# Fitting a minibinder to an inclusion body protein

How does a helical binder cover a patch of greasy strand residues while accommodating the acidic and basic side chains around it? That is the problem posed by this site on an inclusion body protein from Gammaproteobacteria. Every structure and binding effect described here is computed, not measured.

The target, possibly one domain of the protein: MTSEPIKSPSSSVAAANNVLLIVDAESLLEKYPTPSMEAEKPTTISDGFIFVASGPPSEKNAKNDSKLTLTASNGKTFHIRGRTVSLIAEHSVVFYDMAVGDTKVLSPPKLQVSSGLTVPAPNPENPTQPGSHQADDHYWECTHLTPGVAACELSFLLVNQNCEVMGYFRWEVEVKLSA

The 67-residue starting minibinder: GSINVVPYIPIVYDLFRIFGGISEDTIRDLSEFLVKRSGQEDLFEELFEQLKEIRDEFAASEEFRFN

Structure prediction before any mutation:
């Protein structure tokens, strides 16, 4: 009984299997300076722009290849969320479509939106005590149906600080589900 | 140079909140991703140590949960 991650009591989020996609928006826009402006024809991206975090913590999916391995019991849901790493929030990401190539492995995805969440933010009057603000959360919900491999396409857009679209992108990923 | 970790605090929070904790391996892999994107690979150890400290602060603080 050593070296376990520090845990706190979880909300309902911890009951689902979770995937967090962290998009390097600025490097992506540098590599694709004239990306598609049509949501139906997104620019397909190369590897190296999306950091993937998934549970359980022992899984190794941080190499930014086009493969994502998830360990889940059959019948469990999982949630896929996206974030960016912009220094001054120059860009945000919206994942607007998810296509699953083998629906015997993963159910057709459903988009879920939660509004009015309280999230932490810096407090300029007391920087060692975080403040908060209201934000929305969105995620794609899928069900693990059987172990196997599904080729998936995740379509996302990047927006600037004025909510103007900077481009439409597609990440092609092979999702392996193991029991 | 030195590395500014402030923009990464929300991501570390999301990892902690969503997964119930953050393994050292996950912080290491995230740090590698972040320094590679900024071309600051020589600052990997500094970023890695600072993100671990941020994770540990989130795990220890009841006040962070906004009671």
């Amino acid at each position: 009984m050593t070296s376990e991650p520090i845990k706190s009591p979880s909300s309902s989020v911890a009951a689902a299997n979770n995937v967090l996609l962290i998009v390097d928006a600025e490097s992506l826009l540098e590599k694709y300076p004239t990306p598609s402006m049509e949501a139906e024809k997104p620019t397909t991206i190369s590897d190296g722009f999306i950091f993937v975090a998934s549970g359980p913590p022992s899984e190794k999916n941080a190499k930014n290849d086009s493969k994502l391995t998830l360990t889940a019991s059959n019948g469990k849901t999982f949630h896929i969320r996206g974030r960016t790493v912009s220094l001054i929030a120059e860009h945000s990401v919206v994942f607007y479509d998810m296509a699953v190539g083998d629906t015997k492995v993963l159910s057709p995805p459903k988009l879920q939106v939660s509004s009015g969440l309280t999230v932490p933010a810096p407090n300029p009057e007391n920087p060692t005590q975080p403040g908060s603000h209201q934000a929305d959360d969105h995620y794609w919900e899928c069900t693990h149906l059987t172990p196997g491999v599904a080729a998936c396409e995740l379509s996302f857009l990047l927006v600037n600080q004025n909510c103007e679209v900077m481009g439409y992108f597609r990440w092609e990923v092979e999702v392996k589900l193991s029991a | 140079g030195s590395i500014n970790v402030v923009p990464y605090i929300p991501i570390v929070y999301d990892l902690f909140r969503i997964f119930g904790g953050i393994s050292e391996d996950t912080i290491r892999d995230l740090s590698e991703f972040l320094v590679k994107r900024s071309g600051q690979e020589d600052l990997f150890e500094e970023l890695f140590e600072q993100l671990k400290e941020i994770r540990d602060e989130f795990a220890a603080s009841e006040e962070f949960r906004f009671n």

The binder's first two helices lie against target L20, I22, F51 and V85, with target D24, E26, R81 and R83 supplying charge. Each candidate is made from, and compared with, the best design so far. Substituted positions always belong to the binder.

## The second helix

Does F to Q at position 33, with D to T at position 56, enhance affinity? F33 rests against target D24, F49, I50 and F51; D56 has no steady contact.

Prediction: No, it is greatly diminished. No reliable pose emerges. Losing the ring is the likelier cause, though neither substitution is tested alone.

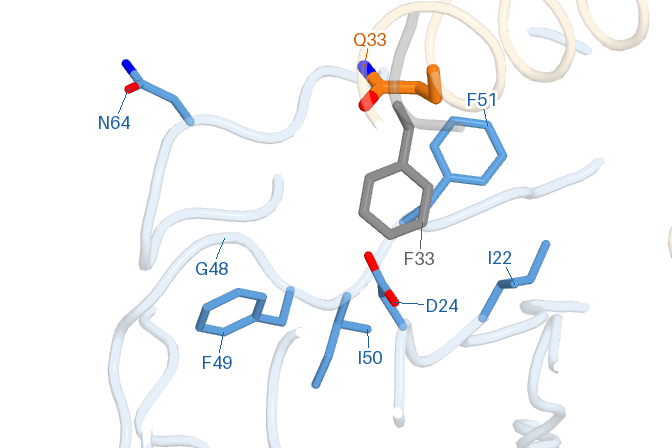
F to Q at position 33, with the old side chain gray, the new orange, and target residues including F49 and F51 blue. Dashes in these pictures mark polar contacts in a single prediction; some don't hold up in repeat predictions, and the text doesn't count them.

Suppose we introduce D to Y at position 29, F to L at position 33 and R to I at position 37. What happens to binding? D29 and F33 meet target F51, while R37 touches target V85 and forms salt bridges with D24 and E26.

Prediction: Binding decreases sharply. The binder cannot be placed with confidence, perhaps because aromatic packing and charge pairing disappear together.

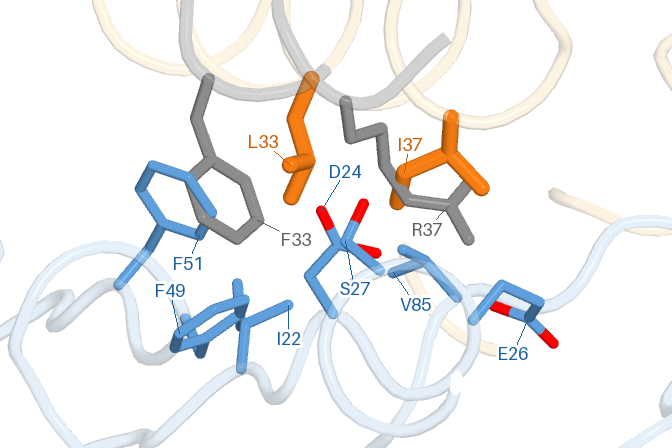
F to L at position 33 and R to I at position 37, near target D24, E26 and F51.

## Across the binding face

What are D to I at position 14 and F to L at position 66 likely to do? D14 forms a salt bridge with target R83; F66 has no lasting partner.

Prediction: They likely diminish binding. I14 only grazes target L20, and L66 stays unengaged. The lost bridge seems to outweigh relief of binder R17's proximity to target R81 and R83.

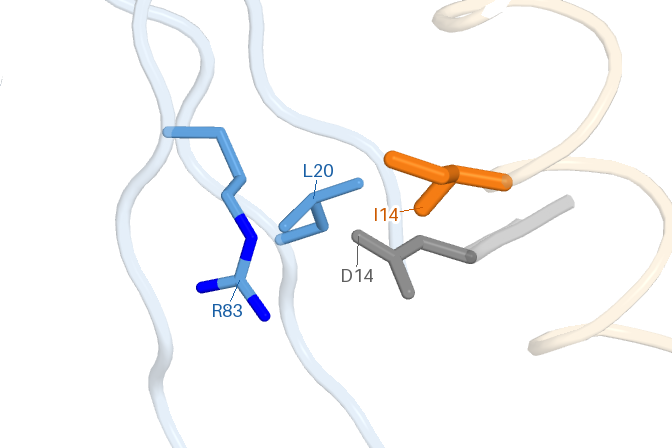
D to I at position 14, with target L20 and R83.

How does a candidate with T to Y at position 26 and R to Y at position 65 compare? T26 brushes target F51 and P57; R65 makes no steady contact.

Prediction: It falls short. Y26 reaches target A53, P57 and N61 and hydrogen-bonds to the S54 backbone, while Y65 finds no partner. Binder I18 loses its backbone hydrogen bond to target N18, which may outweigh those gains.

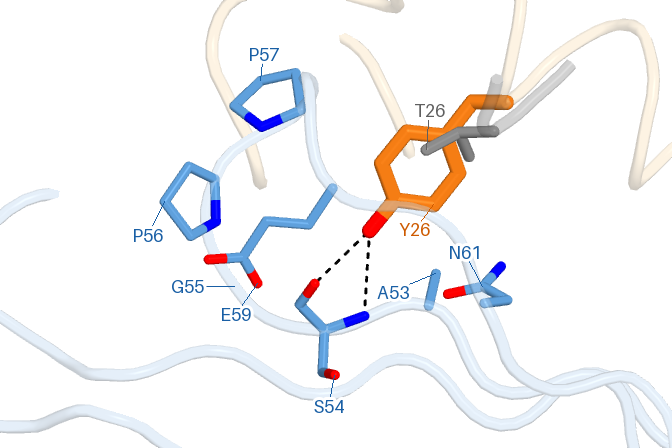
T to Y at position 26, with target A53, S54, P57 and N61.

Do I to K at position 11 and R to K at position 37 enhance affinity? I11 covers target I22 and V85; R37 pairs with target D24 and E26.

Prediction: No, it falls steeply. There is no dependable pose. Burying a charge at position 11 is plausibly costly, and lysine may also replace arginine poorly.

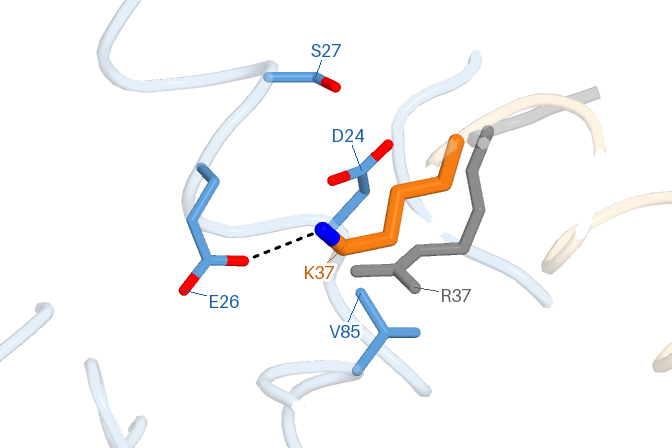
R to K at position 37, with target D24, E26 and V85.

What happens with F to Y at position 19 and L to I at position 34? F19 lies on target N18, L20 and A53 through G55; L34 touches target V85.

Prediction: Binding decreases greatly. Y19 keeps target A53 through G55 and hydrogen-bonds to the S54 backbone, but leaves N18 and L20. I34 disengages, and binder I18 loses its bond to target N18. The new hydrogen bond apparently cannot repay these losses.

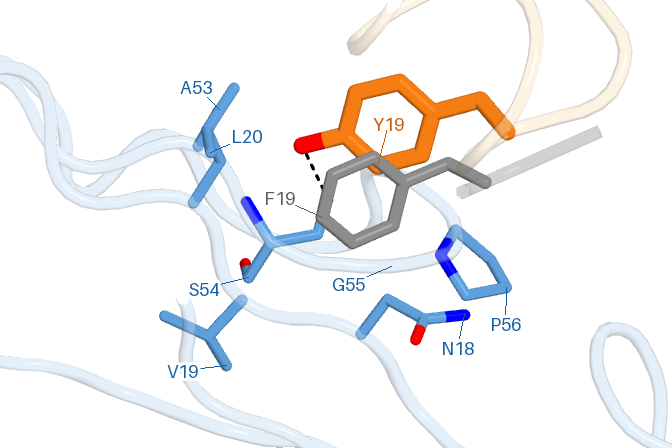
F to Y at position 19, with target N18, L20 and S54.

What should we expect from I to A at position 18 and F to N at position 33? Besides its backbone bond, I18 contacts target V13, N18 and L20; F33 sits against target D24 and F49 through F51.

Prediction: Binding is likely much weaker. No trustworthy pose results, probably because both helices give up hydrophobic surface.

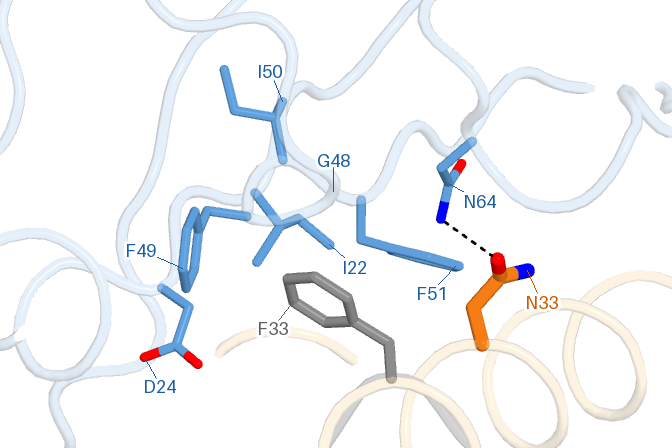
F to N at position 33, with target D24, F49 and F51.

## The first helix and its neighbours

How does affinity compare after D to E at position 14, L to P at position 15 and F to Y at position 64? D14 pairs with target R83, L15 touches target L20, and F64 meets target P120 and P130.

Prediction: It closely matches the starting design, which stays in place. All three keep their partners, with E14 also leaning on R83. Proline usually strains a helix, but no net penalty appears here.

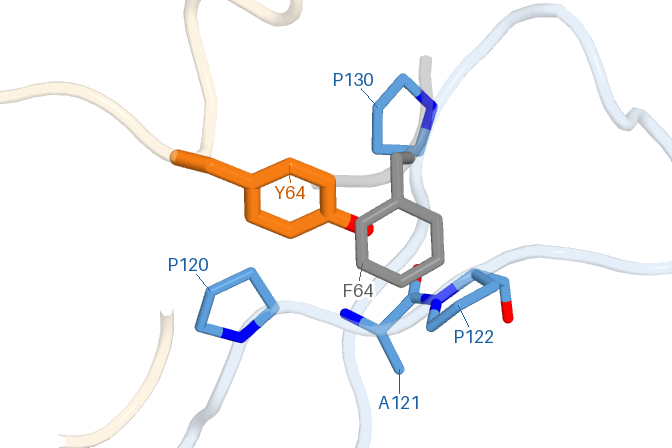
F to Y at position 64 near target P120 and P130, with the old binder laid onto the new pose.

Do F to L at position 19 and S to A at position 23 enhance affinity? F19 spans target N18, L20 and A53 through G55; S23, in a loop, skims target P57.

Prediction: Yes, and this becomes the best design so far. L19 contacts target N18, A53 and S54, while A23 still skims P57. The pose shifts, parting binder R17 from target R81 and binder I11 from target I22. Leucine may seat the helix more comfortably, but the credit cannot be divided.

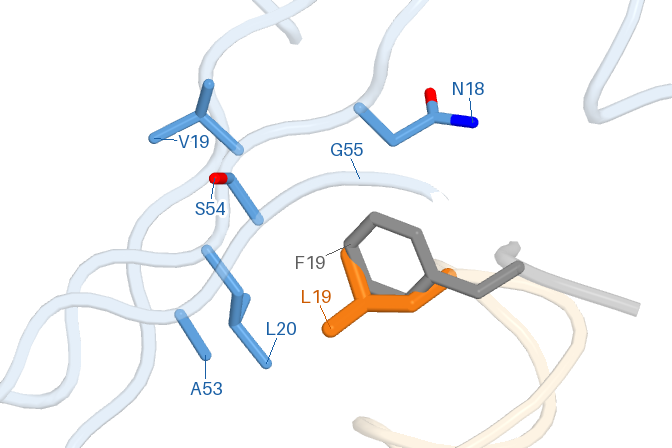
F to L at position 19, with target N18, A53 and S54.

Suppose we add I to L at position 18, L to Y at position 30 and E to H at position 62. What follows? I18 now touches target N18 and R81, L30 touches target F51, and E62 has no steady partner.

Prediction: Binding decreases. In a shifted pose, L18 adds target L20, Y30 adds target I22, and H62 remains free. These contacts do not explain the decline.

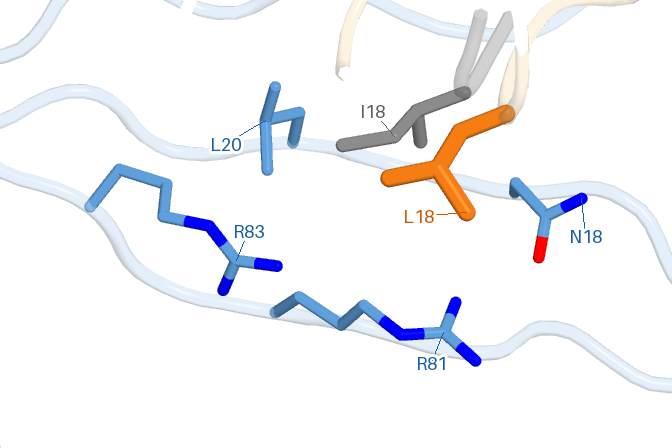
I to L at position 18, with target N18, L20 and R81.

## The hydrophobic patch and its rim

What are Y to F at position 8 and F to Y at position 33 likely to do? Y8 rests on target L87; F33 contacts target D24 and F49 through F51.

Prediction: They likely diminish binding greatly. F8 keeps L87. Y33 hydrogen-bonds to the target F49 backbone but packs only against F51, suggesting that satisfying the hydroxyl displaces the ring.

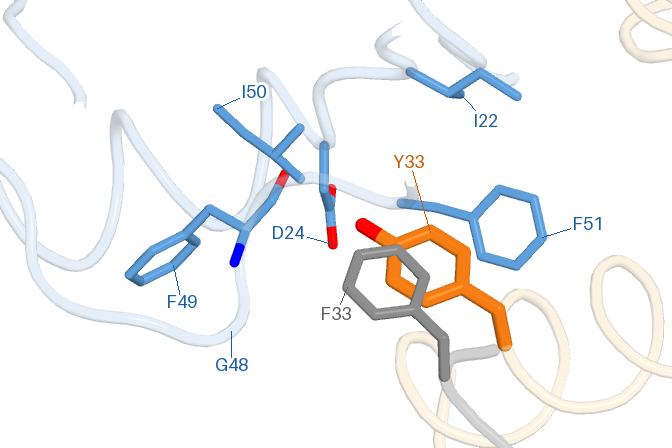
F to Y at position 33, with target F49, I50 and F51.

How does a candidate with L to A at position 15 and L to K at position 19 compare? L15 covers target L20; L19 meets target N18, A53 and S54.

Prediction: It falls far short. The pose moves, leaving A15 scarcely reaching L20 and K19 brushing target S54 through P56. A tiny side chain and a charged one seem unable to replace the leucines' packing.

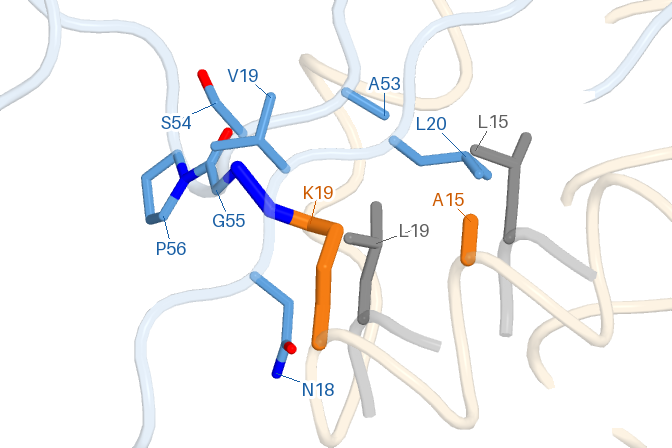
L to A at position 15 and L to K at position 19, with target L20 and S54.

Do P to W at position 7 and D to M at position 29 enhance affinity? P7 touches target L87; D29 meets target F51 and now forms a salt bridge with K63.

Prediction: No, it is diminished. With the pose shifted, W7 covers target L87 and I88, and M29 touches target F51 and A62. Extra greasy contact may not compensate for the broken bridge.

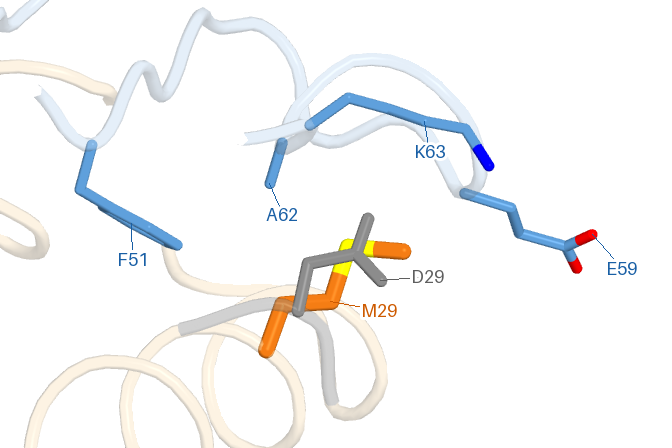
D to M at position 29, with target F51, A62 and K63.

What happens with F to W at position 33, S to R at position 38 and E to L at position 63? F33 lies against target D24 and F49 through F51, S38 lacks a steady contact, and E63 grazes target P120.

Prediction: Binding increases, and all three are carried forward. W33 keeps the old partners, adds target I22 and V85, and hydrogen-bonds to the G48 backbone. R38 pairs with target D24, while L63 grazes target P130. Binder R37 loses target E26 and V85, but the broader ring and new salt bridge plausibly outweigh that.

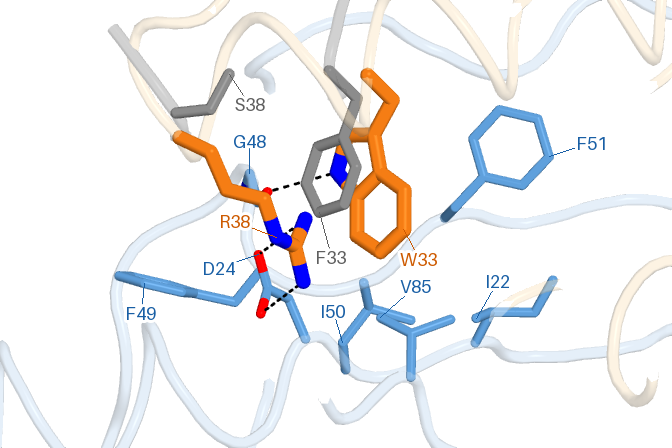
F to W at position 33 and S to R at position 38, with target I22, D24 and G48.

What are L to M at position 15 and L to F at position 30 likely to do? L15 now contacts target L20 and I22; L30 touches target F51.

Prediction: They likely enhance binding, and both are kept. M15 retains the same partners, while F30 spreads across target I22, F51 and V85. Fuller coverage may explain the gain, although neither substitution is isolated.

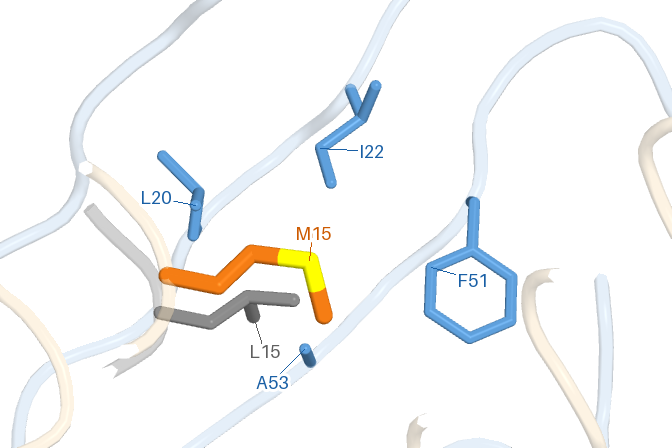
L to M at position 15, with target L20 and I22.

## The whole interface

That candidate is the best overall, with predicted binding far better than the start. It carries M15, L19, A23, F30, W33, R38 and L63.

Its sequence: GSINVVPYIPIVYDMFRILGGIAEDTIRDFSEWLVKRRGQEDLFEELFEQLKEIRDEFAASELFRFN

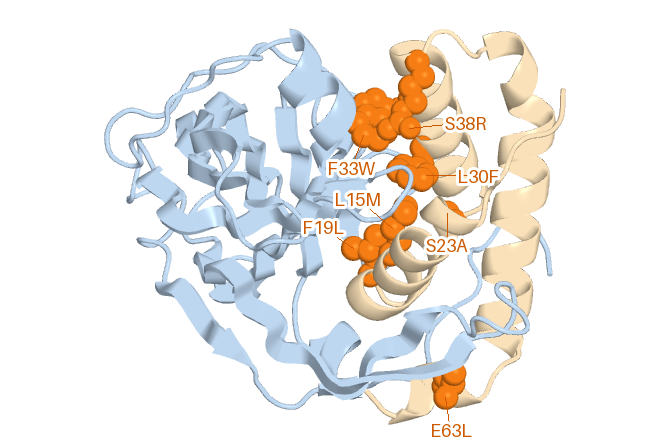
The final complex, target pale blue and binder pale orange, with side chains that differ from the start as orange spheres.

What does this target want? The predictions favor hydrophobic side chains along both helices: binder I11, M15, F30 and W33 cover target L20, I22, F51 and V85, while binder I18 and L19 sit by target N18. Around them, the favored charges are complementary, with acids at positions 14 and 29 facing target R83 and K63, and arginines at 37 and 38 facing target D24. Modelled backbone hydrogen bonds join binder I18, G20 and I22 to target N18, S8 and I6.

Because the substitutions come in groups, the warnings are inferences. The predictions discourage lysine at 11 or 19, smaller side chains at 33, and removing the acids at 14 or 29. They also favor leucine at 19, phenylalanine at 30 and tryptophan at 33 over tyrosine, even where tyrosine offers a hydrogen bond.